# Fitting a minibinder to the UPF0235 protein DRG82_04145

The binder covers a patch of β-strands and an adjoining loop on the bacterial UPF0235 protein DRG82_04145. This surface mixes hydrophobic side chains with polar groups, charges and exposed backbone.

Target sequence: MDKEDEKNSIISVKVVPRSSRNQIVADDSEGVWRLKVTSPPVEGKANKAVRQYLAKCLGIAKGRVEIISGEKAKLKSVRIEGLEQKTVKRLLAEHMVKNPEVRSQNPE

The starting design is a helical minibinder of 71 residues: NSKGLSLAQRKRIVNIAGKKMALYIKESNDEDLLIIFNAELADHGIDEDEFSLYVKDAKYYIRLYRRLRAQ

Structure prediction before any mutation:
């Protein structure tokens, strides 16, 4: 019970670099989260941006977000320490609603 | 050697992805394990449109490692 209460979650994210702002969106195809980041597609920088932004969305410390596969690819598997899958999905979905794609800002 | 990966390299990558997936066998359902497997394939240069070629391999590793844990 106690040791099992710290369940970890694995999520799939597809990273889109060079976006106008950081944003998380659900991918239509498989429940893959599309993660738009402002960073360029340079090794390490995109990964740091992904970890930092997901930690912010989930309200957890950056050290609880770990990229475990796909470090060099746009498709990444990410381990979230100590949050259940349903909690992670709920928090990401809530963040997505509060911070929707700002279409009206695209005129620039 | 084409602009892509040889068959031998692909087989090695699939084995690496299977072993990576095994590290999470106890904490992950089959869908999450496939996420790990596919991201590892991508990390080694297998394109997303080719993942379906390796679904049987992923399922084989899942069955193998779950059987070893179920004893």
């Amino acid at each position: 019970m106690d040791k099992e209460d710290e369940k970890n979650s694995i999520i799939s994210v597809k990273v889109v670099p060079r976006s106008s702002r950081n944003q998380i969106v659900a991918d239509d195809s498989e429940g893959v989260w599309r993660l738009k980041v402002t960073s360029p597609p340079v090794e390490g920088k995109a990964n740091k941006a992904v970890r930092q932004y997901l930690a912010k969305c989930l309200g957890i410390a950056k050290g609880r977000v770990e990229i475990i596969s796909g470090e060099k690819a746009k498709l990444k598997s990410v381990r979230i320490e100590g949050l259940e899958q349903k909690t992670v999905k709920r928090l990401l979905a809530e963040h997505m609603v509060k911070n929707p794609e700002v279409r009206s800002q695209n005129p620039e | 050697n084409s602009k892509g990966l040889s068959l031998a390299q692909r087989k090695r990558i699939v084995n690496i992805a299977g072993k990576k997936m095994a590290l999470y066998i106890k904490e992950s359902n089959d869908e999450d394990l496939l996420i790990i497997f596919n991201a590892e394939l991508a990390d080694h240069g297998i394109d997303e449109d080719e993942f379906s070629l390796y679904v049987k391999d992923a399922k084989y590793y899942i069955r193998l490692y779950r059987r070893l844990r179920a004893q």

The structures and binding effects here are computed rather than measured, so treat them as plausible estimates. Each variant makes one substitution in the running best, which is initially the starting design.

## Variant 1

Q: Binder K59, in helix 3, has no stable contact with the target. What does K59→Y do?

A: It is predicted to strengthen binding and is carried forward. Y59 has no stable contact either. Elsewhere, binder K20 now touches target S69, and binder E40 trades its hydrogen bond to that serine for packing. These shifts do not clearly explain the gain.

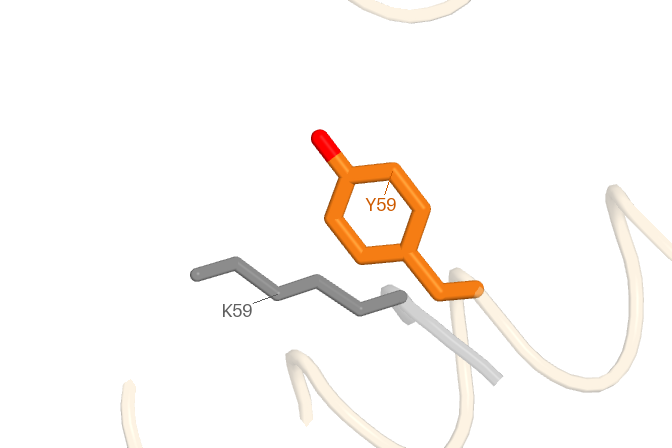
K59→Y, with the old side chain gray and the new one orange; target residues, blue in close-ups, are too distant to appear here. These views use one predicted model apiece and draw its polar contacts as dashes; only those that persist from model to model count as bonds in the text.

## Variant 2

Q: Binder K26, in helix 1, makes no lasting target contact. How does reversing its charge with K26→D affect binding?

A: Predicted binding is essentially unchanged, and K26 stays. The aspartate also finds no partner, which may be why the charge matters little.

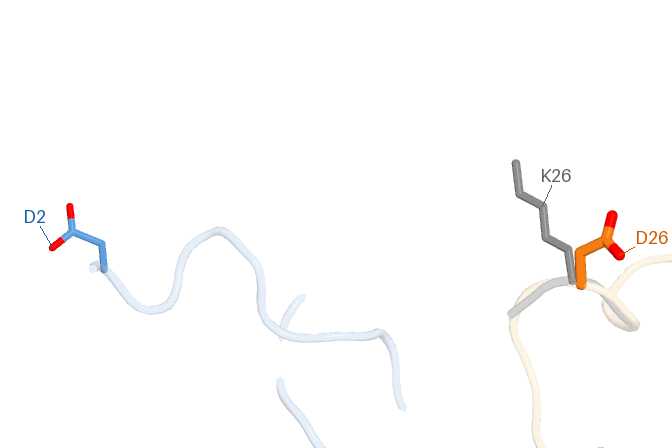
K26→D, shown with target D2.

## Variant 3

Q: Binder D32, in helix 2, rests against target I10. What follows from D32→S?

A: The result is a predicted gain, and S32 joins the running best. Serine keeps the contact with target I10. A small, neutral side chain is probably easier to accommodate beside this hydrophobic residue than a carboxylate, which is costly to shield from water.

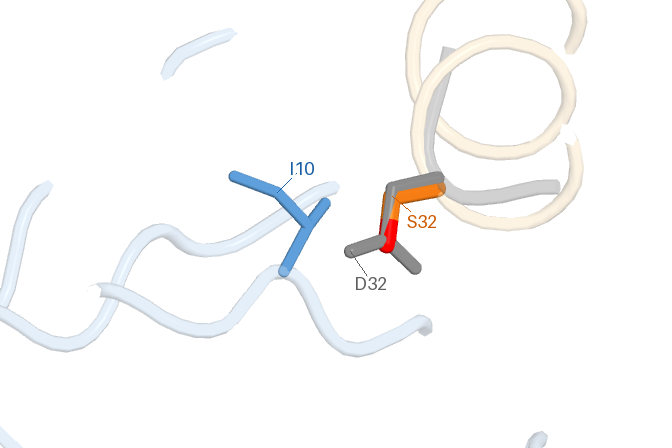
D32→S beside target I10.

## Variant 4

Q: Binder S28, in the loop after helix 1, only grazes target I10. How does S28→F fare?

A: It is predicted to strengthen binding and is kept. F28 lies against target N8, S9, I10 and R79. Its broad ring likely covers surface that serine could not reach, including the isoleucine and part of the long arginine side chain.

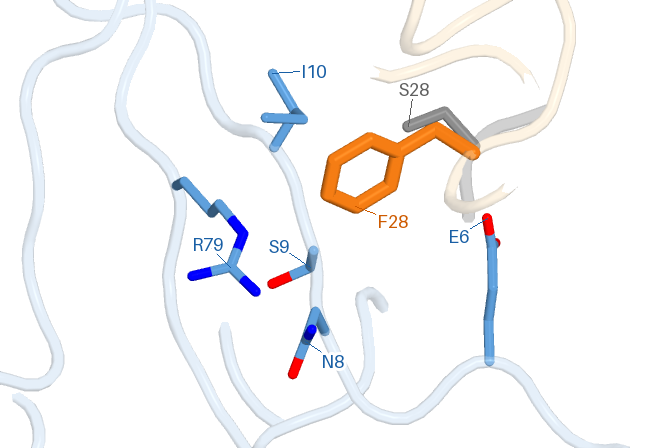
S28→F with target E6, N8, S9, I10 and R79.

## Variant 5

Q: Binder F28 touches target N8, S9, I10 and R79. What happens when F28→Y adds a hydroxyl to the ring?

A: A loss is predicted, so F28 remains. Tyrosine retains target N8, S9 and I10 but loses R79. The hydroxyl may shift the ring or be awkward to bury.

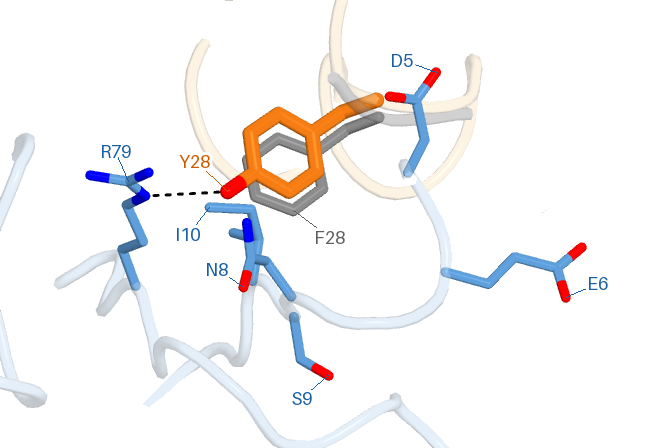
F28→Y with target D5, E6, N8, S9, I10 and R79.

## Variant 6

Q: Binder K20, in helix 1, hydrogen-bonds to the backbone of target I68 and touches target S69. What is the effect of K20→F?

A: It is predicted to weaken binding greatly, and K20 stays. The binder can no longer be placed reliably, so its new contacts are unknown. Phenylalanine's side chain cannot donate the hydrogen bond, and its bulk may add to the problem.

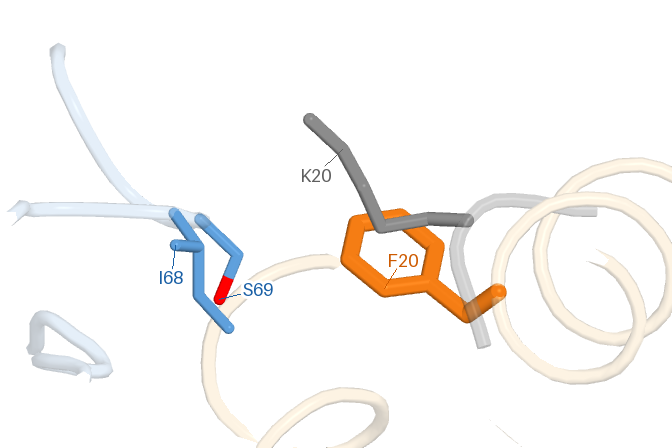
K20→F with target I68 and S69.

## Variant 7

Q: Binder E31, in helix 2, has no consistent target partner. Does shortening it with E31→D matter?

A: The prediction hardly moves, and the running best stands. D31 keeps the negative charge and likewise stays out of the interface.

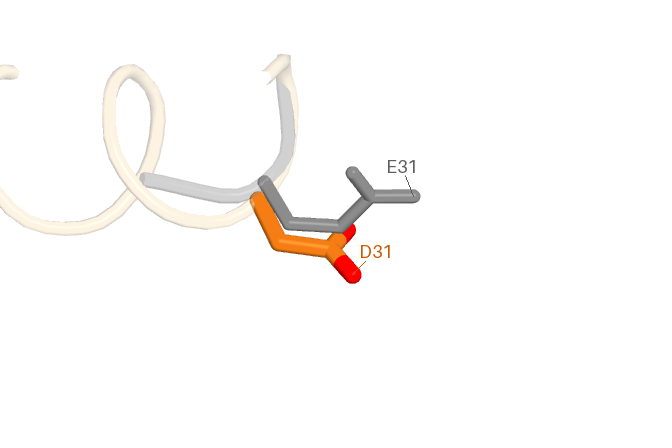
E31→D, with no target residue near enough to draw.

## Variant 8

Q: Binder G4, in the loop near the N-terminus, does not engage the target. What does G4→K bring?

A: It is predicted to be neutral and is not adopted. The lysine forms no lasting contact, so its charge presumably has little to act on.

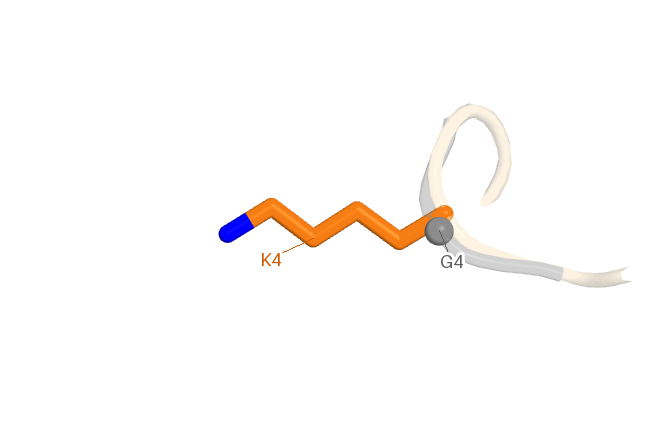
G4→K, with no target residue in range.

## Variant 9

Q: Binder A42, in helix 2, lightly brushes target A73. How does the design respond to A42→R?

A: There is a large predicted loss, so A42 is retained. R42 reaches target L75, and binder D43 gains a hydrogen bond to target S69. However, binder S32 parts from target I10, and binder I35 from target S12 and S77. The long arginine may lever helix 2 away from the strands.

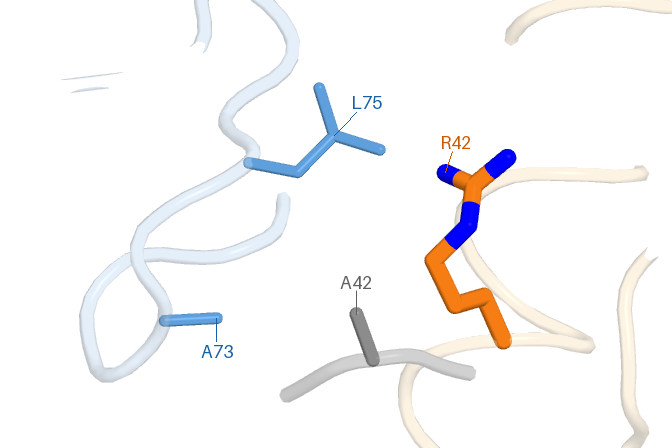
A42→R with target A73 and L75.

## Variant 10

Q: Binder Y24, in helix 1, leans on target I68. What comes of Y24→I?

A: Binding is predicted to weaken sharply, and Y24 stays. I24 has no stable target contact, although binder K20 now lies against target I68. Isoleucine is hydrophobic but probably too short to span the gap that the ring fills.

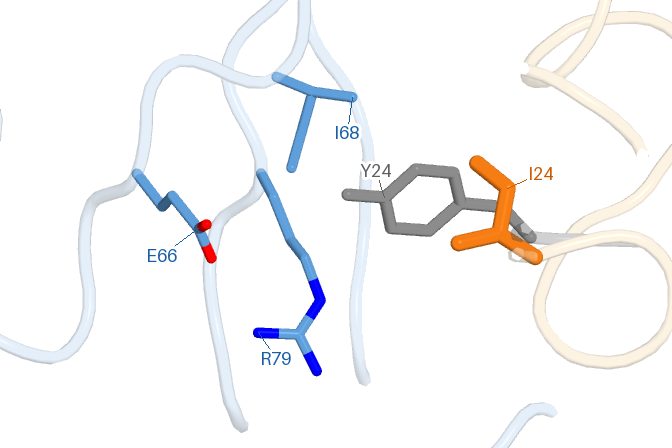
Y24→I with target E66, I68 and R79.

## Variant 11

Q: Binder K20 donates a hydrogen bond to the target I68 backbone and contacts target S69. What does the charge reversal K20→E do?

A: It gives a predicted loss and is dropped. E20 only skims target I68. A carboxylate cannot donate a hydrogen bond to a backbone carbonyl, which likely accounts for the result.

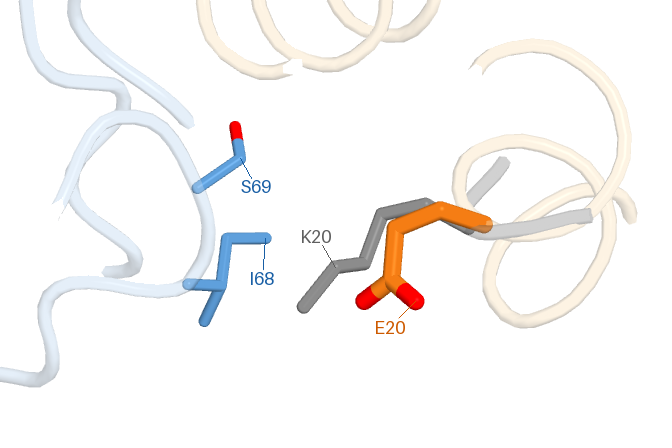
K20→E with target I68 and S69.

## Variant 12

Q: Binder E27, in helix 1, forms a salt bridge with target R79 and both touches and hydrogen-bonds to target N8. How does E27→Q compare?

A: It is predicted to weaken binding, so E27 remains. Q27 makes only glancing contact with target D5 and R79. Because glutamine is nearly the same size, the negative charge appears to be what holds this side chain in place.

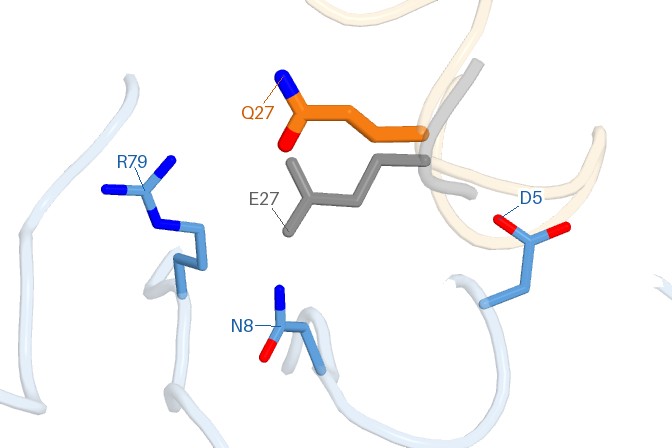
E27→Q with target D5, N8 and R79.

## Variant 13

Q: Binder E40, in helix 2, sits against target S69. What is expected from E40→H?

A: Predicted binding stays about level, and E40 is kept. H40 brushes target S69 and G70, while binder D43 comes near the like charge of target E71. The packing of binder E40 seems to contribute little.

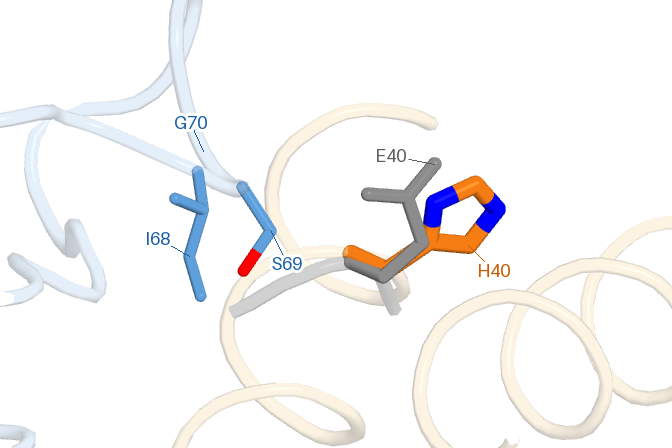
E40→H with target I68, S69 and G70.

## Variant 14

Q: Binder L53, in helix 3, lacks any regular target contact. What happens with L53→Y?

A: No appreciable change is predicted, and L53 stays. The tyrosine does not engage the target either, so its ring probably adds nothing to the interface.

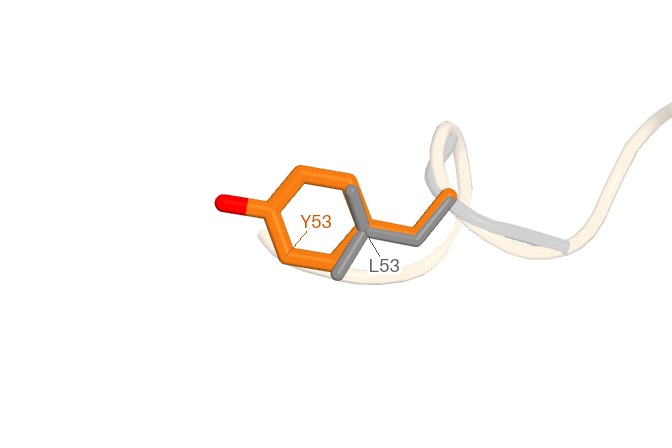
L53→Y, with no target residue close enough to show.

## Variant 15

Q: Binder I35, in helix 2, nestles against target I10, S12 and S77. How does the swap to its isomer, I35→L, fare?

A: The two are comparable in predicted binding, and I35 remains. L35 meets target I10 and I11, while binder E40 switches from packing to hydrogen bonding with target S69. This site apparently accepts either hydrophobic shape.

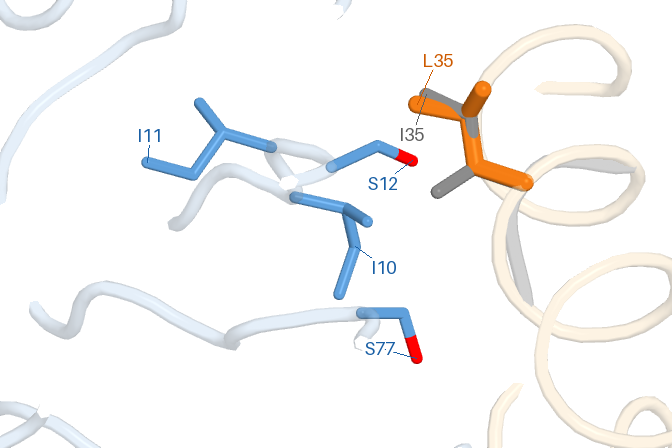
I35→L with target I10, I11, S12 and S77.

## Variant 16

Q: The ring of binder F28 covers target N8, S9, I10 and R79. What results from F28→D?

A: It is predicted to weaken binding and is set aside. D28 holds no lasting contact, and binder E27 loses its hydrogen bond to target N8, though binder A42 now touches target L75. A short, charged side chain likely cannot replace the ring's packing.

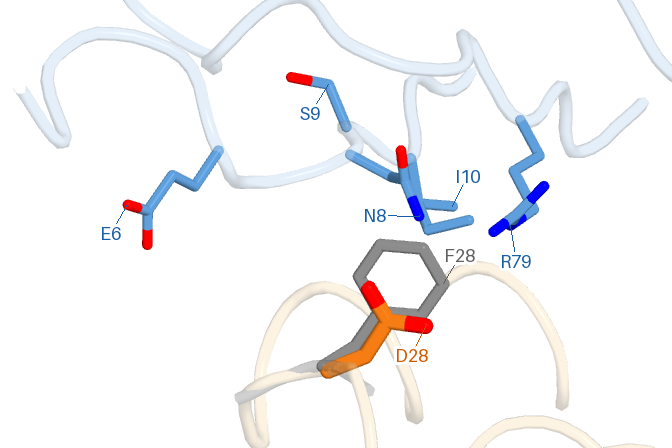
F28→D with target E6, N8, S9, I10 and R79.

## Variant 17

Q: F28→V puts a branched hydrophobic residue where the binder meets target N8, S9, I10 and R79. What is the outcome?

A: The predicted loss is large, and F28 stays. V28 reaches only target I10, and binder E40 exchanges packing for a hydrogen bond with target S69. Reduced coverage probably contributes, but the contacts do not explain why valine costs more than aspartate.

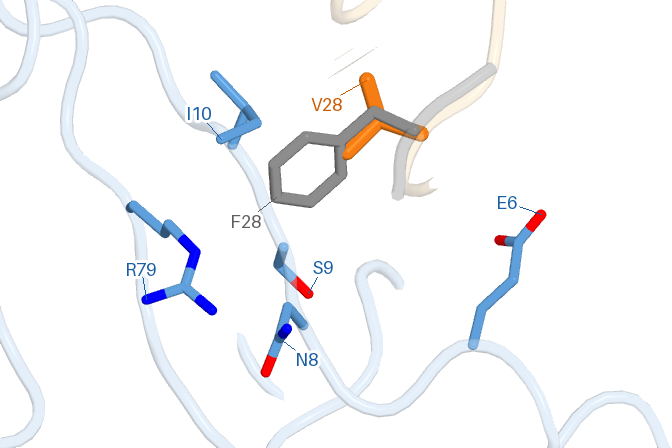
F28→V with target E6, N8, S9, I10 and R79.

## Variant 18

Q: Binder K20 reaches target S69 and the backbone of target I68. What does K20→V do?

A: The variant shows a predicted loss, leaving the running best unchanged. V20 makes no stable target contact. As with the other replacements here, the missing hydrogen-bond donor is a likely cause.

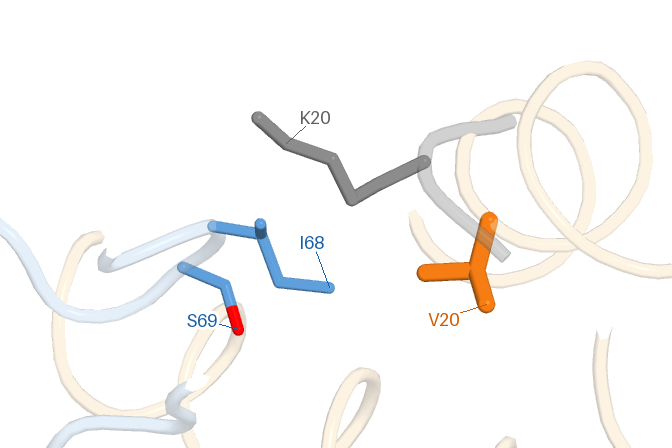
K20→V with target I68 and S69.

## Variant 19

Q: Binder E27 pairs with target R79 and hydrogen-bonds to target N8. How does E27→Y affect binding?

A: It is predicted to weaken binding, so E27 is kept. Y27 holds neither partner. Together with the glutamine result, this suggests that the position needs a carboxylate.

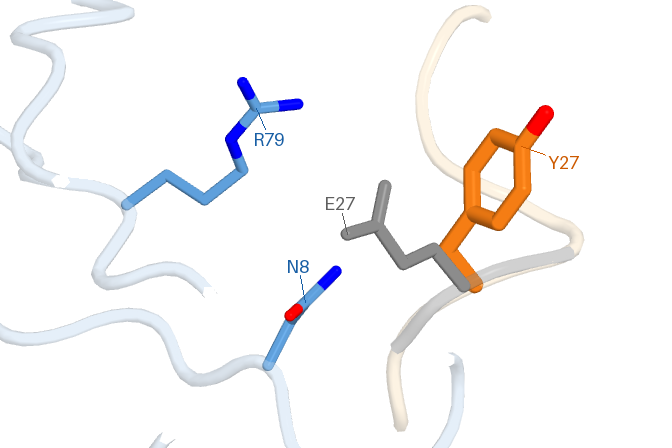
E27→Y with target N8 and R79.

## What this target wants from a binder

The best design overall carries K59→Y, D32→S and S28→F. It shows a large predicted gain over the start, and its interface is modelled with confidence.

Final sequence: NSKGLSLAQRKRIVNIAGKKMALYIKEFNDESLLIIFNAELADHGIDEDEFSLYVKDAYYYIRLYRRLRAQ

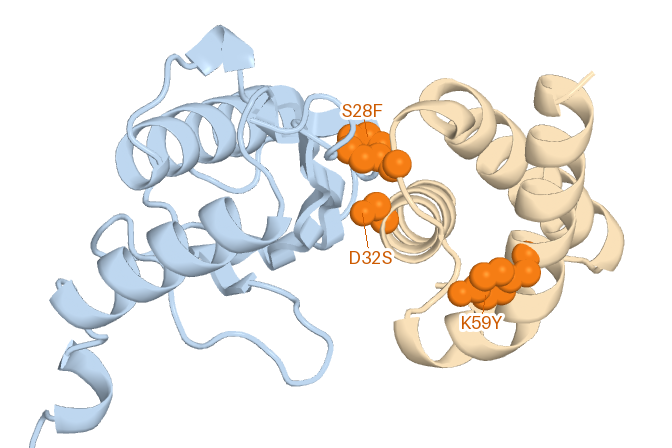
The final complex, with the target pale blue, the binder pale orange and the side chains from K59→Y, D32→S and S28→F as orange spheres.

Around target N8, I10 and R79, the predictions favor phenylalanine at binder position 28, glutamate at 27 and a small, neutral serine at 32. At target I68, they favor the hydrogen-bond donor of binder K20 and the aromatic reach of binder Y24. Binder position 35 accepts isoleucine or leucine, and tyrosine is favored at 59 for unclear reasons.

Other modelled contacts were never varied, so their importance is untested. Binder I36 lies against target I10 and I68, binder A39 against target S69, K76 and S77, and binder F51 against target L75. Binder D43 hydrogen-bonds to the target's loop backbone from E71 to A73, and binder E48 forms a salt bridge with target K14.

The predictions argue against replacing binder K20 with a hydrophobic or acidic residue, removing the charge at 27, giving up the rings at 24 or 28, adding a hydroxyl to F28, or putting a bulky arginine at 42. They are indifferent to the substitutions tried at binder positions 4, 26, 31, 40 and 53.